# Antibody mutations against a Micrococcales anti-sigma factor antagonist

The target is an anti-sigma factor antagonist from Micrococcales: MAADESGGIALRERTDASVVEVWGEIDVAMRSQAGAALATLLQRDLPVVVDMSGVTFMDSTGIAFLVQLASIGRAEGLAVTMVDPPAAVAEVLDIIGIAEIFDREPAAV

The starting antibody Fv, numbered sequentially along each chain, is: VH: QVQLVQSGAEVKKPGASVKVSCKGSGYDFAKYPLHWVRQAPGQRLEWIGEILPSKGDTKYNQKFKGRVTLTVDISASTAYMELSSLRSEDTAVYYCARLSYKPDEGNHIWGQGTLVTVSS VL: DVVMTQSPLSLPVTPGEPASISCRSSQSLLLSDFKLDLNWYLQKPGQSPQLLIYGVSNRFSGVPDRFSGSGSGTDFTLKISRVEAEDVGVYYCMQRLLFPLTFGQGTKVEIK

All structures here are computed, so every effect on binding is a prediction rather than a measurement.

Trial 1. Glutamine goes in place of heavy-chain Thr58, which has no lasting target contact, and lysine in place of light-chain Leu36, which rests on target Ile72. In silico, the pair should lower affinity sharply, and it is dropped. The variant cannot be placed reliably, though a charge beside nonpolar Ile72 is a plausible cost.

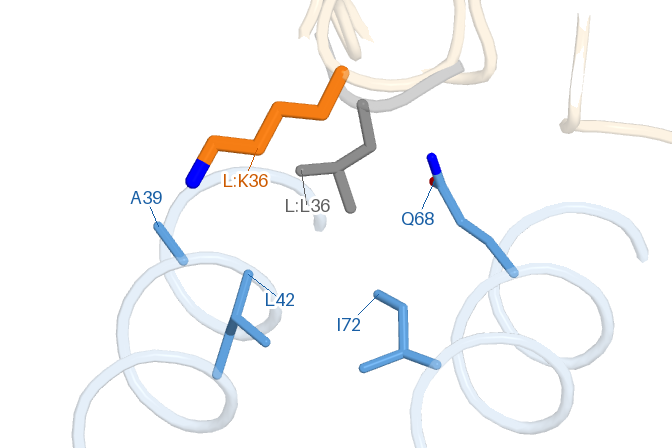
Lysine (orange) in place of light-chain Leu36 (gray), overlaid on the earlier pose, with target Leu42, Gln68 and Ile72 (blue). In every panel, a dashed line is a polar contact in that particular model; the text counts only contacts that most of the models share.

Trial 2. Leucine goes in place of heavy-chain Tyr32, which lies against target Glu76 and Gly77, and tyrosine in place of light-chain Asp37, which hydrogen-bonds to target Gln68. Judged against the starting design, the predicted hold is looser, and neither mutation is kept. No dependable binding geometry emerges to explain why.

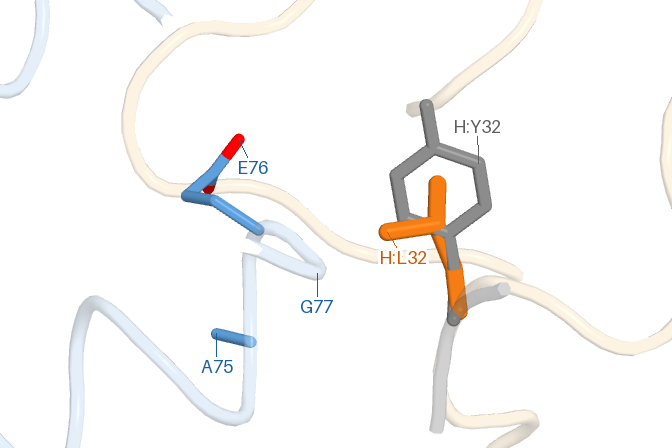
Leucine in place of heavy-chain Tyr32, with target Ala75, Glu76 and Gly77.

Trial 3. The heavy chain takes phenylalanine in place of Tyr32, beside target Glu76 and Gly77, and arginine in place of Asn107, which has no regular partner. Introduced together, they greatly improve predicted affinity, giving the best design so far. Phe32 still meets Glu76, while Arg107 forms salt bridges with target Asp45 and Glu76. Pairing a positive charge with this acidic patch probably helps, although the mutations are not tested separately.

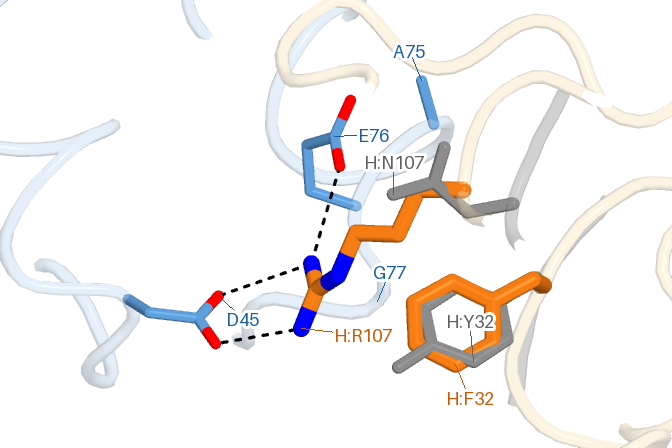
Phenylalanine and arginine in place of heavy-chain Tyr32 and Asn107, with target Asp45, Glu76 and Gly77.

Trial 4. The light chain takes phenylalanine in place of Ser32, which lacks a stable contact, and glycine in place of Leu36, now against target Leu38 and Gln68. It would seem that these leave predicted affinity higher, and both are carried forward. Gly36 makes no lasting contact, but Phe32 nestles among target Arg31, Ala34, Leu38, Thr61, Ala64 and Phe65. Covering this largely nonpolar helical surface may outweigh the lost leucine packing.

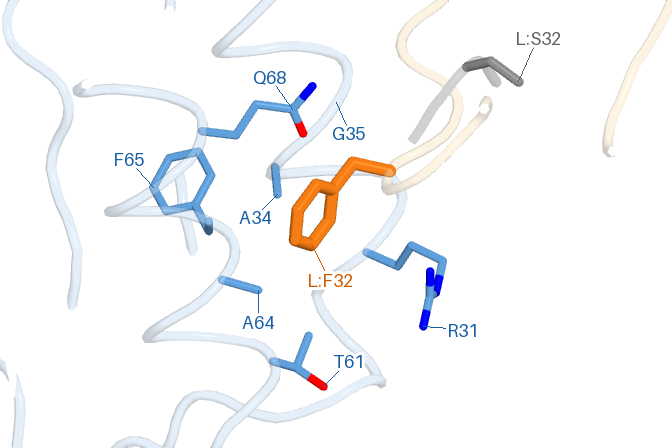
Phenylalanine in place of light-chain Ser32, with the old binder overlaid on the new pose, beside target Arg31, Ala34, Thr61 and Phe65.

Trial 5. The heavy chain takes tyrosine in place of Asp57, a salt-bridge partner of target Arg74, and glycine in place of Ser100, which hydrogen-bonds to the backbone of target Ala75. In a word, the prediction is worse, and both are discarded. Tyr57 only grazes target Arg74 and Glu100, and Gly100 scarcely reaches target Glu76. Trading polar bonds for marginal contacts likely explains the decline.

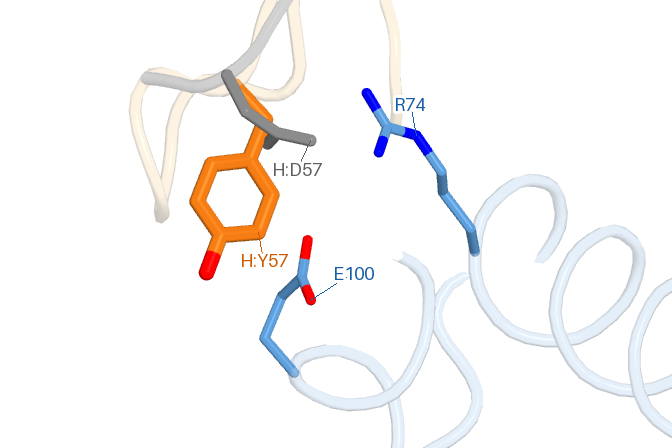
Tyrosine in place of heavy-chain Asp57, with target Arg74 and Glu100.

Trial 6. Proline goes in place of heavy-chain Tyr101, and asparagine in place of light-chain Asp37, the partner of target Gln68. Tyr101 lies across target Leu42, Ile72, Ala75 and Glu76, and its backbone hydrogen-bonds to Glu76. In silico, the mutations should lower affinity greatly, and they are dropped. Pro101 retains Leu42 and Glu76 as neighbors, while Asn37 merely brushes Gln68. Proline covers less surface and has no backbone NH to donate, which probably contributes.

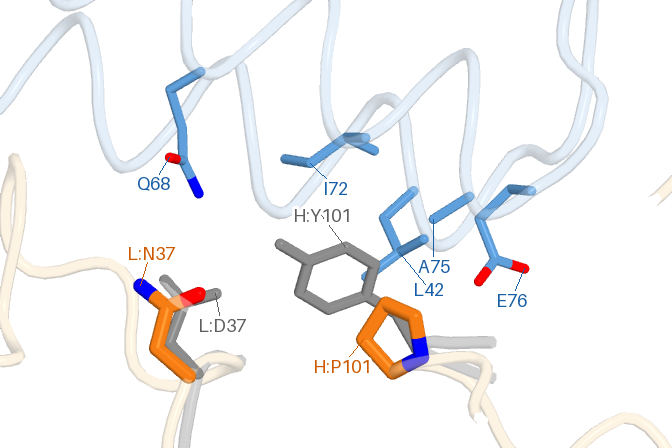
Proline in place of heavy-chain Tyr101 and asparagine in place of light-chain Asp37, with target Leu42, Gln68, Ile72 and Glu76.

Trial 7. The heavy chain takes tyrosine in place of Asp57, paired with target Arg74, and phenylalanine in place of Tyr101, on the target patch around Ile72. Judged against the best design so far, the modeled hold is far looser, so neither stays. Phe101 preserves the old contacts, and Tyr57 forms backbone-mediated hydrogen bonds with target Arg74 and Glu100. The lost Arg74 salt bridge is a suspect, as in trial 5, but the contacts do not explain so large a drop.

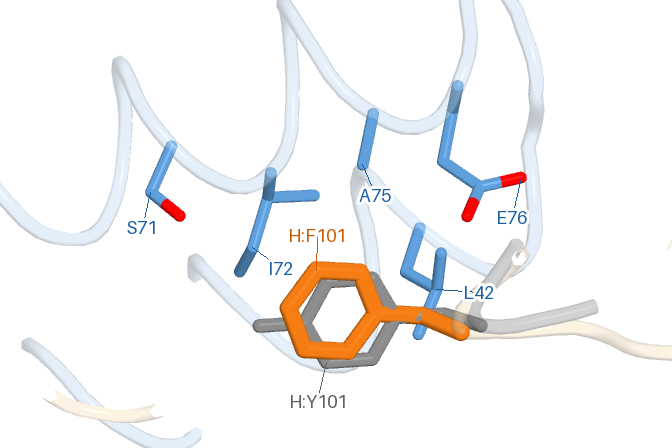
Phenylalanine in place of heavy-chain Tyr101, with target Leu42, Ile72, Ala75 and Glu76.

Trial 8. Asparagine goes in place of both heavy-chain Pro33, which touches target Arg74 and Ala75, and light-chain Phe34, which covers target Leu38, Ala39, Leu42 and Ile72. This appears to leave predicted affinity lower, and the variant is set aside. Asn33 hydrogen-bonds to Arg74, but Asn34 finds no consistent partner. The new bonds probably fail to repay the lost hydrophobic packing.

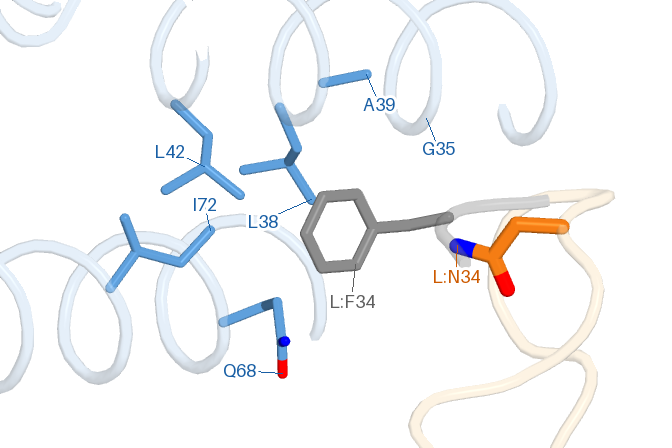
Asparagine in place of light-chain Phe34, with target Leu38, Ala39, Leu42 and Ile72.

Trial 9. The light chain takes asparagine in place of both Phe32, seated around target Ala34 and Phe65, and Asp37, bonded to target Gln68. With these introduced, computed affinity is improved, and the variant becomes the best design so far. Asn32 still touches Ala34 and Phe65, bonds backbone to backbone with target Gly35, and hydrogen-bonds to the backbone of target Thr61. Asn37 keeps the Gln68 bond, and heavy-chain Tyr101 also bonds to Gln68. These directional bonds may more than replace the ring's broader packing.

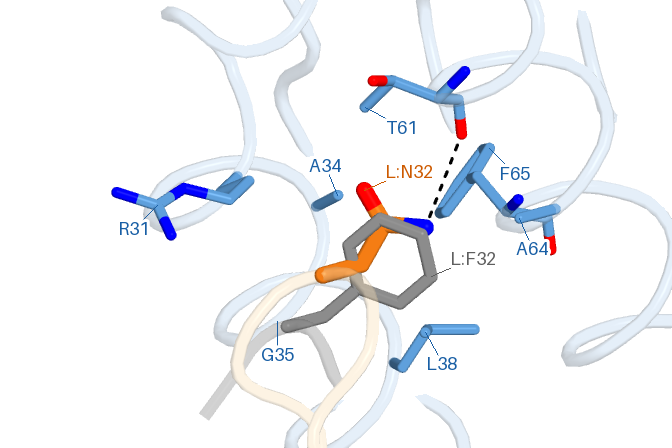
Asparagine in place of light-chain Phe32, with target Ala34, Gly35, Thr61 and Phe65.

Trial 10. The light chain takes aspartate in place of Asn32, bonded to target Gly35 and Thr61, and leucine in place of Phe34, now on target Leu38, Leu42, Gln68 and Ile72. Put briefly, the prediction is much worse, and both are rejected. Asp32 disengages, and Leu34 reaches only Leu38 and Gln68. Either could matter: a charged aspartate side chain cannot donate a hydrogen bond to a backbone carbonyl, and leucine spans less than phenylalanine.

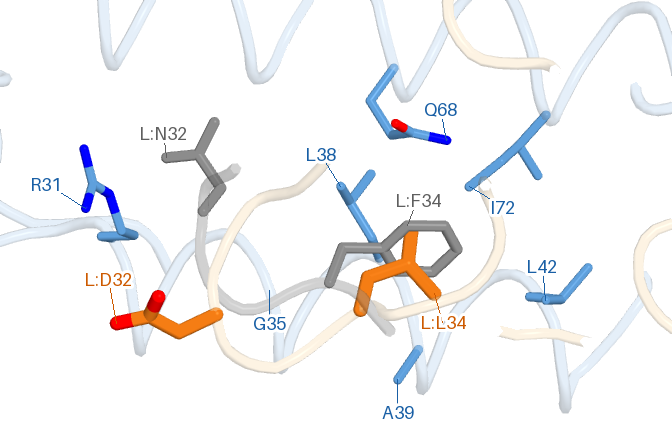
Aspartate and leucine in place of light-chain Asn32 and Phe34, with target Gly35, Leu38, Leu42 and Ile72.

Trial 11. The heavy chain takes tyrosine in place of Leu52, which flanks target Arg74, and threonine in place of Tyr101, which contacts target Leu42, Gln68, Ile72, Ala75 and Glu76. In silico, affinity should fall steeply, so the pair is not kept. Tyr52 remains against Arg74, whereas Thr101 hydrogen-bonds to Glu76 and gives up the other partners. Heavy-chain Arg107 also loses its Glu76 salt bridge. The missing ring at 101 is a likely contributor.

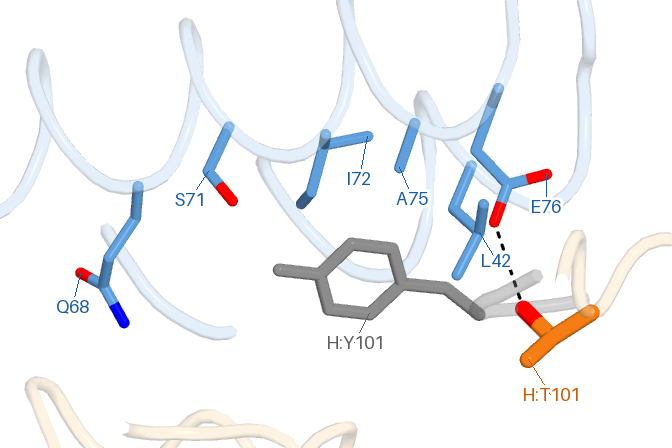
Threonine in place of heavy-chain Tyr101, with target Leu42, Gln68, Ile72 and Glu76.

Trial 12. Asparagine returns in place of heavy-chain Arg107, which bridges target Asp45 and Glu76, and leucine in place of light-chain Gly36, which has no lasting contact. The reversions would seem to leave predicted affinity far lower, and they are discarded. Asn107 does not engage the target. Leu36 meets target Gln68 and Ile72, but light-chain Asn32 loses target Thr61 and Phe65. Both the missing salt bridges and a disturbed light-chain loop may be responsible.

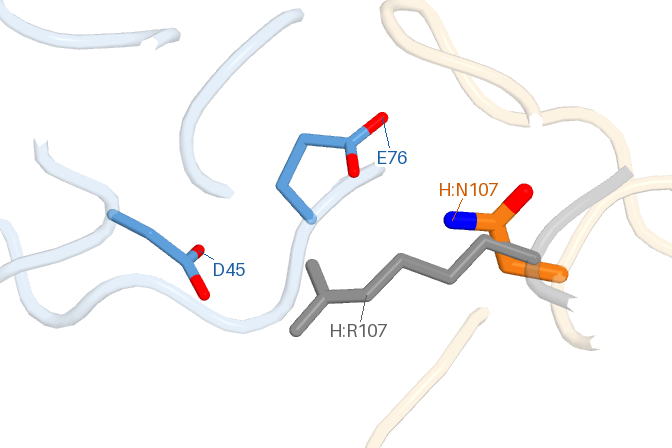
Asparagine in place of heavy-chain Arg107, with target Asp45 and Glu76.

Trial 13. Lysine goes in place of heavy-chain Phe32, against target Glu76 and Gly77, and methionine in place of light-chain Phe34, against target Leu38, Leu42, Gln68 and Ile72. Once they are introduced, expected affinity is severely compromised, and neither is retained. Lys32 gains a salt bridge with target Asp45, yet heavy-chain Pro33 and Leu52 come away from target Arg74, and Met34 misses Leu42. The added charge pair apparently cannot offset the lost packing.

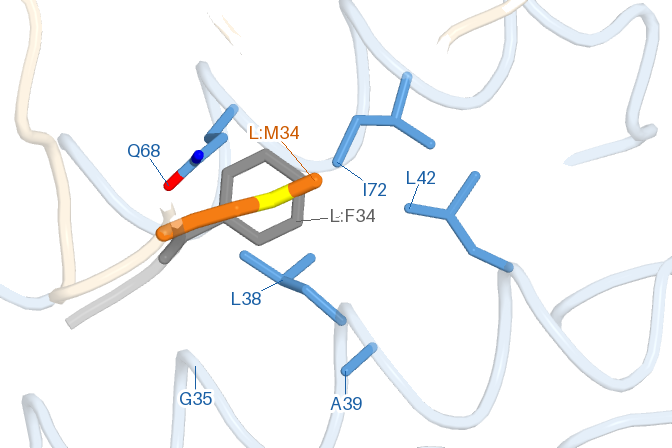
Methionine in place of light-chain Phe34, with target Leu38, Leu42, Gln68 and Ile72.

Trial 14. Asparagine goes in place of heavy-chain Tyr101 and glycine in place of light-chain Phe34; both old residues contact target Leu42, Gln68 and Ile72. Compared with the best design so far, the predicted hold is much looser, and the variant is dropped. Its position on the target is uncertain, but removing both rings presumably leaves little to cover this hydrophobic patch.

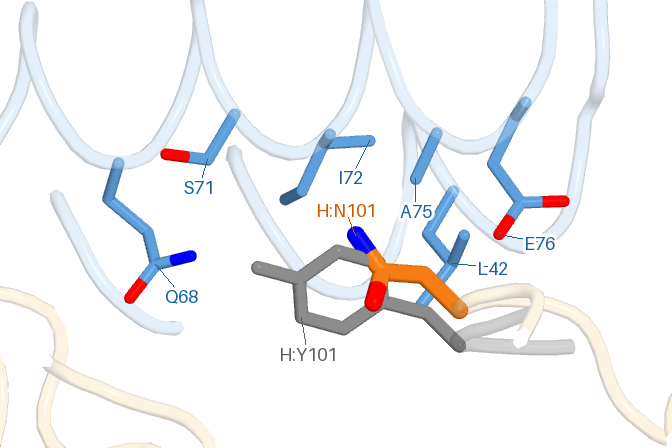
Asparagine in place of heavy-chain Tyr101, overlaid on the earlier pose, with target Leu42, Gln68 and Ile72.

Trial 15. The light chain takes glutamine in place of Phe34, on that same patch, and glutamate in place of Asn37, bonded to target Gln68. In short, the prediction is far worse, and neither is adopted. No trustworthy arrangement emerges, so a mismatch between these polar side chains and the largely nonpolar surface remains a conjecture.

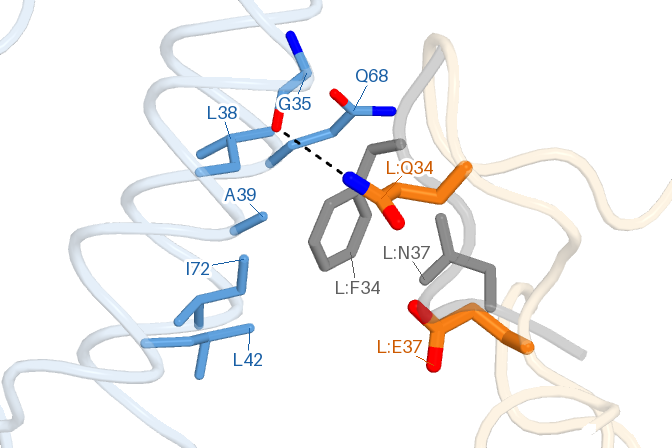
Glutamine and glutamate in place of light-chain Phe34 and Asn37, with target Leu38, Leu42, Gln68 and Ile72.

The best design overall comes from trial 9 and is predicted to bind far better than the start. It carries heavy-chain Phe32 and Arg107 and light-chain Asn32, Gly36 and Asn37, and its interface is modeled with confidence.

Its sequence is: VH: QVQLVQSGAEVKKPGASVKVSCKGSGYDFAKFPLHWVRQAPGQRLEWIGEILPSKGDTKYNQKFKGRVTLTVDISASTAYMELSSLRSEDTAVYYCARLSYKPDEGRHIWGQGTLVTVSS VL: DVVMTQSPLSLPVTPGEPASISCRSSQSLLLNDFKGNLNWYLQKPGQSPQLLIYGVSNRFSGVPDRFSGSGSGTDFTLKISRVEAEDVGVYYCMQRLLFPLTFGQGTKVEIK

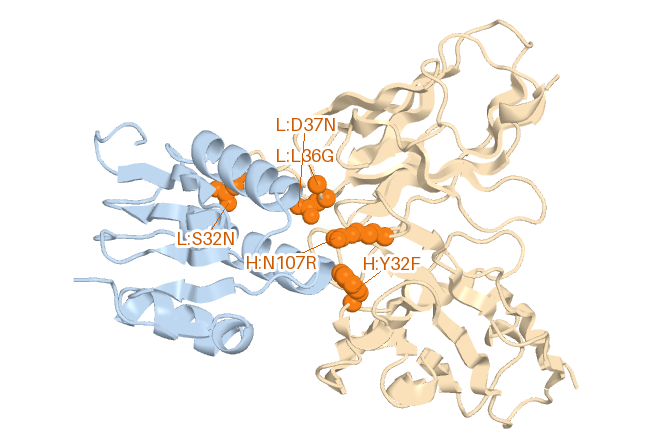
The final complex, with the target pale blue, the binder pale orange and side chains that differ from the start as orange spheres.

Because every trial pairs mutations, preferences at single positions are inferences. The predictions favor aromatic cover of the target's helical surface around Leu38, Leu42 and Ile72, supplied by heavy-chain Tyr101 and light-chain Phe34. Beside it they favor complementary charges: heavy-chain Arg107 for target Asp45 and Glu76, and heavy-chain Asp57, alongside the unvaried Glu50, for target Arg74. Nonpolar heavy-chain Phe32, Pro33 and Leu52 line target Arg74 to Gly77. On the light chain, they favor neutral hydrogen-bonding residues, Asn32 for the target backbone and Asn37 for target Gln68, with a small Gly36. They disfavor replacing heavy-chain Tyr101 or light-chain Phe34 with smaller or nonaromatic residues, giving up the salt bridges, and introducing charge at light-chain positions 32, 36 or 37.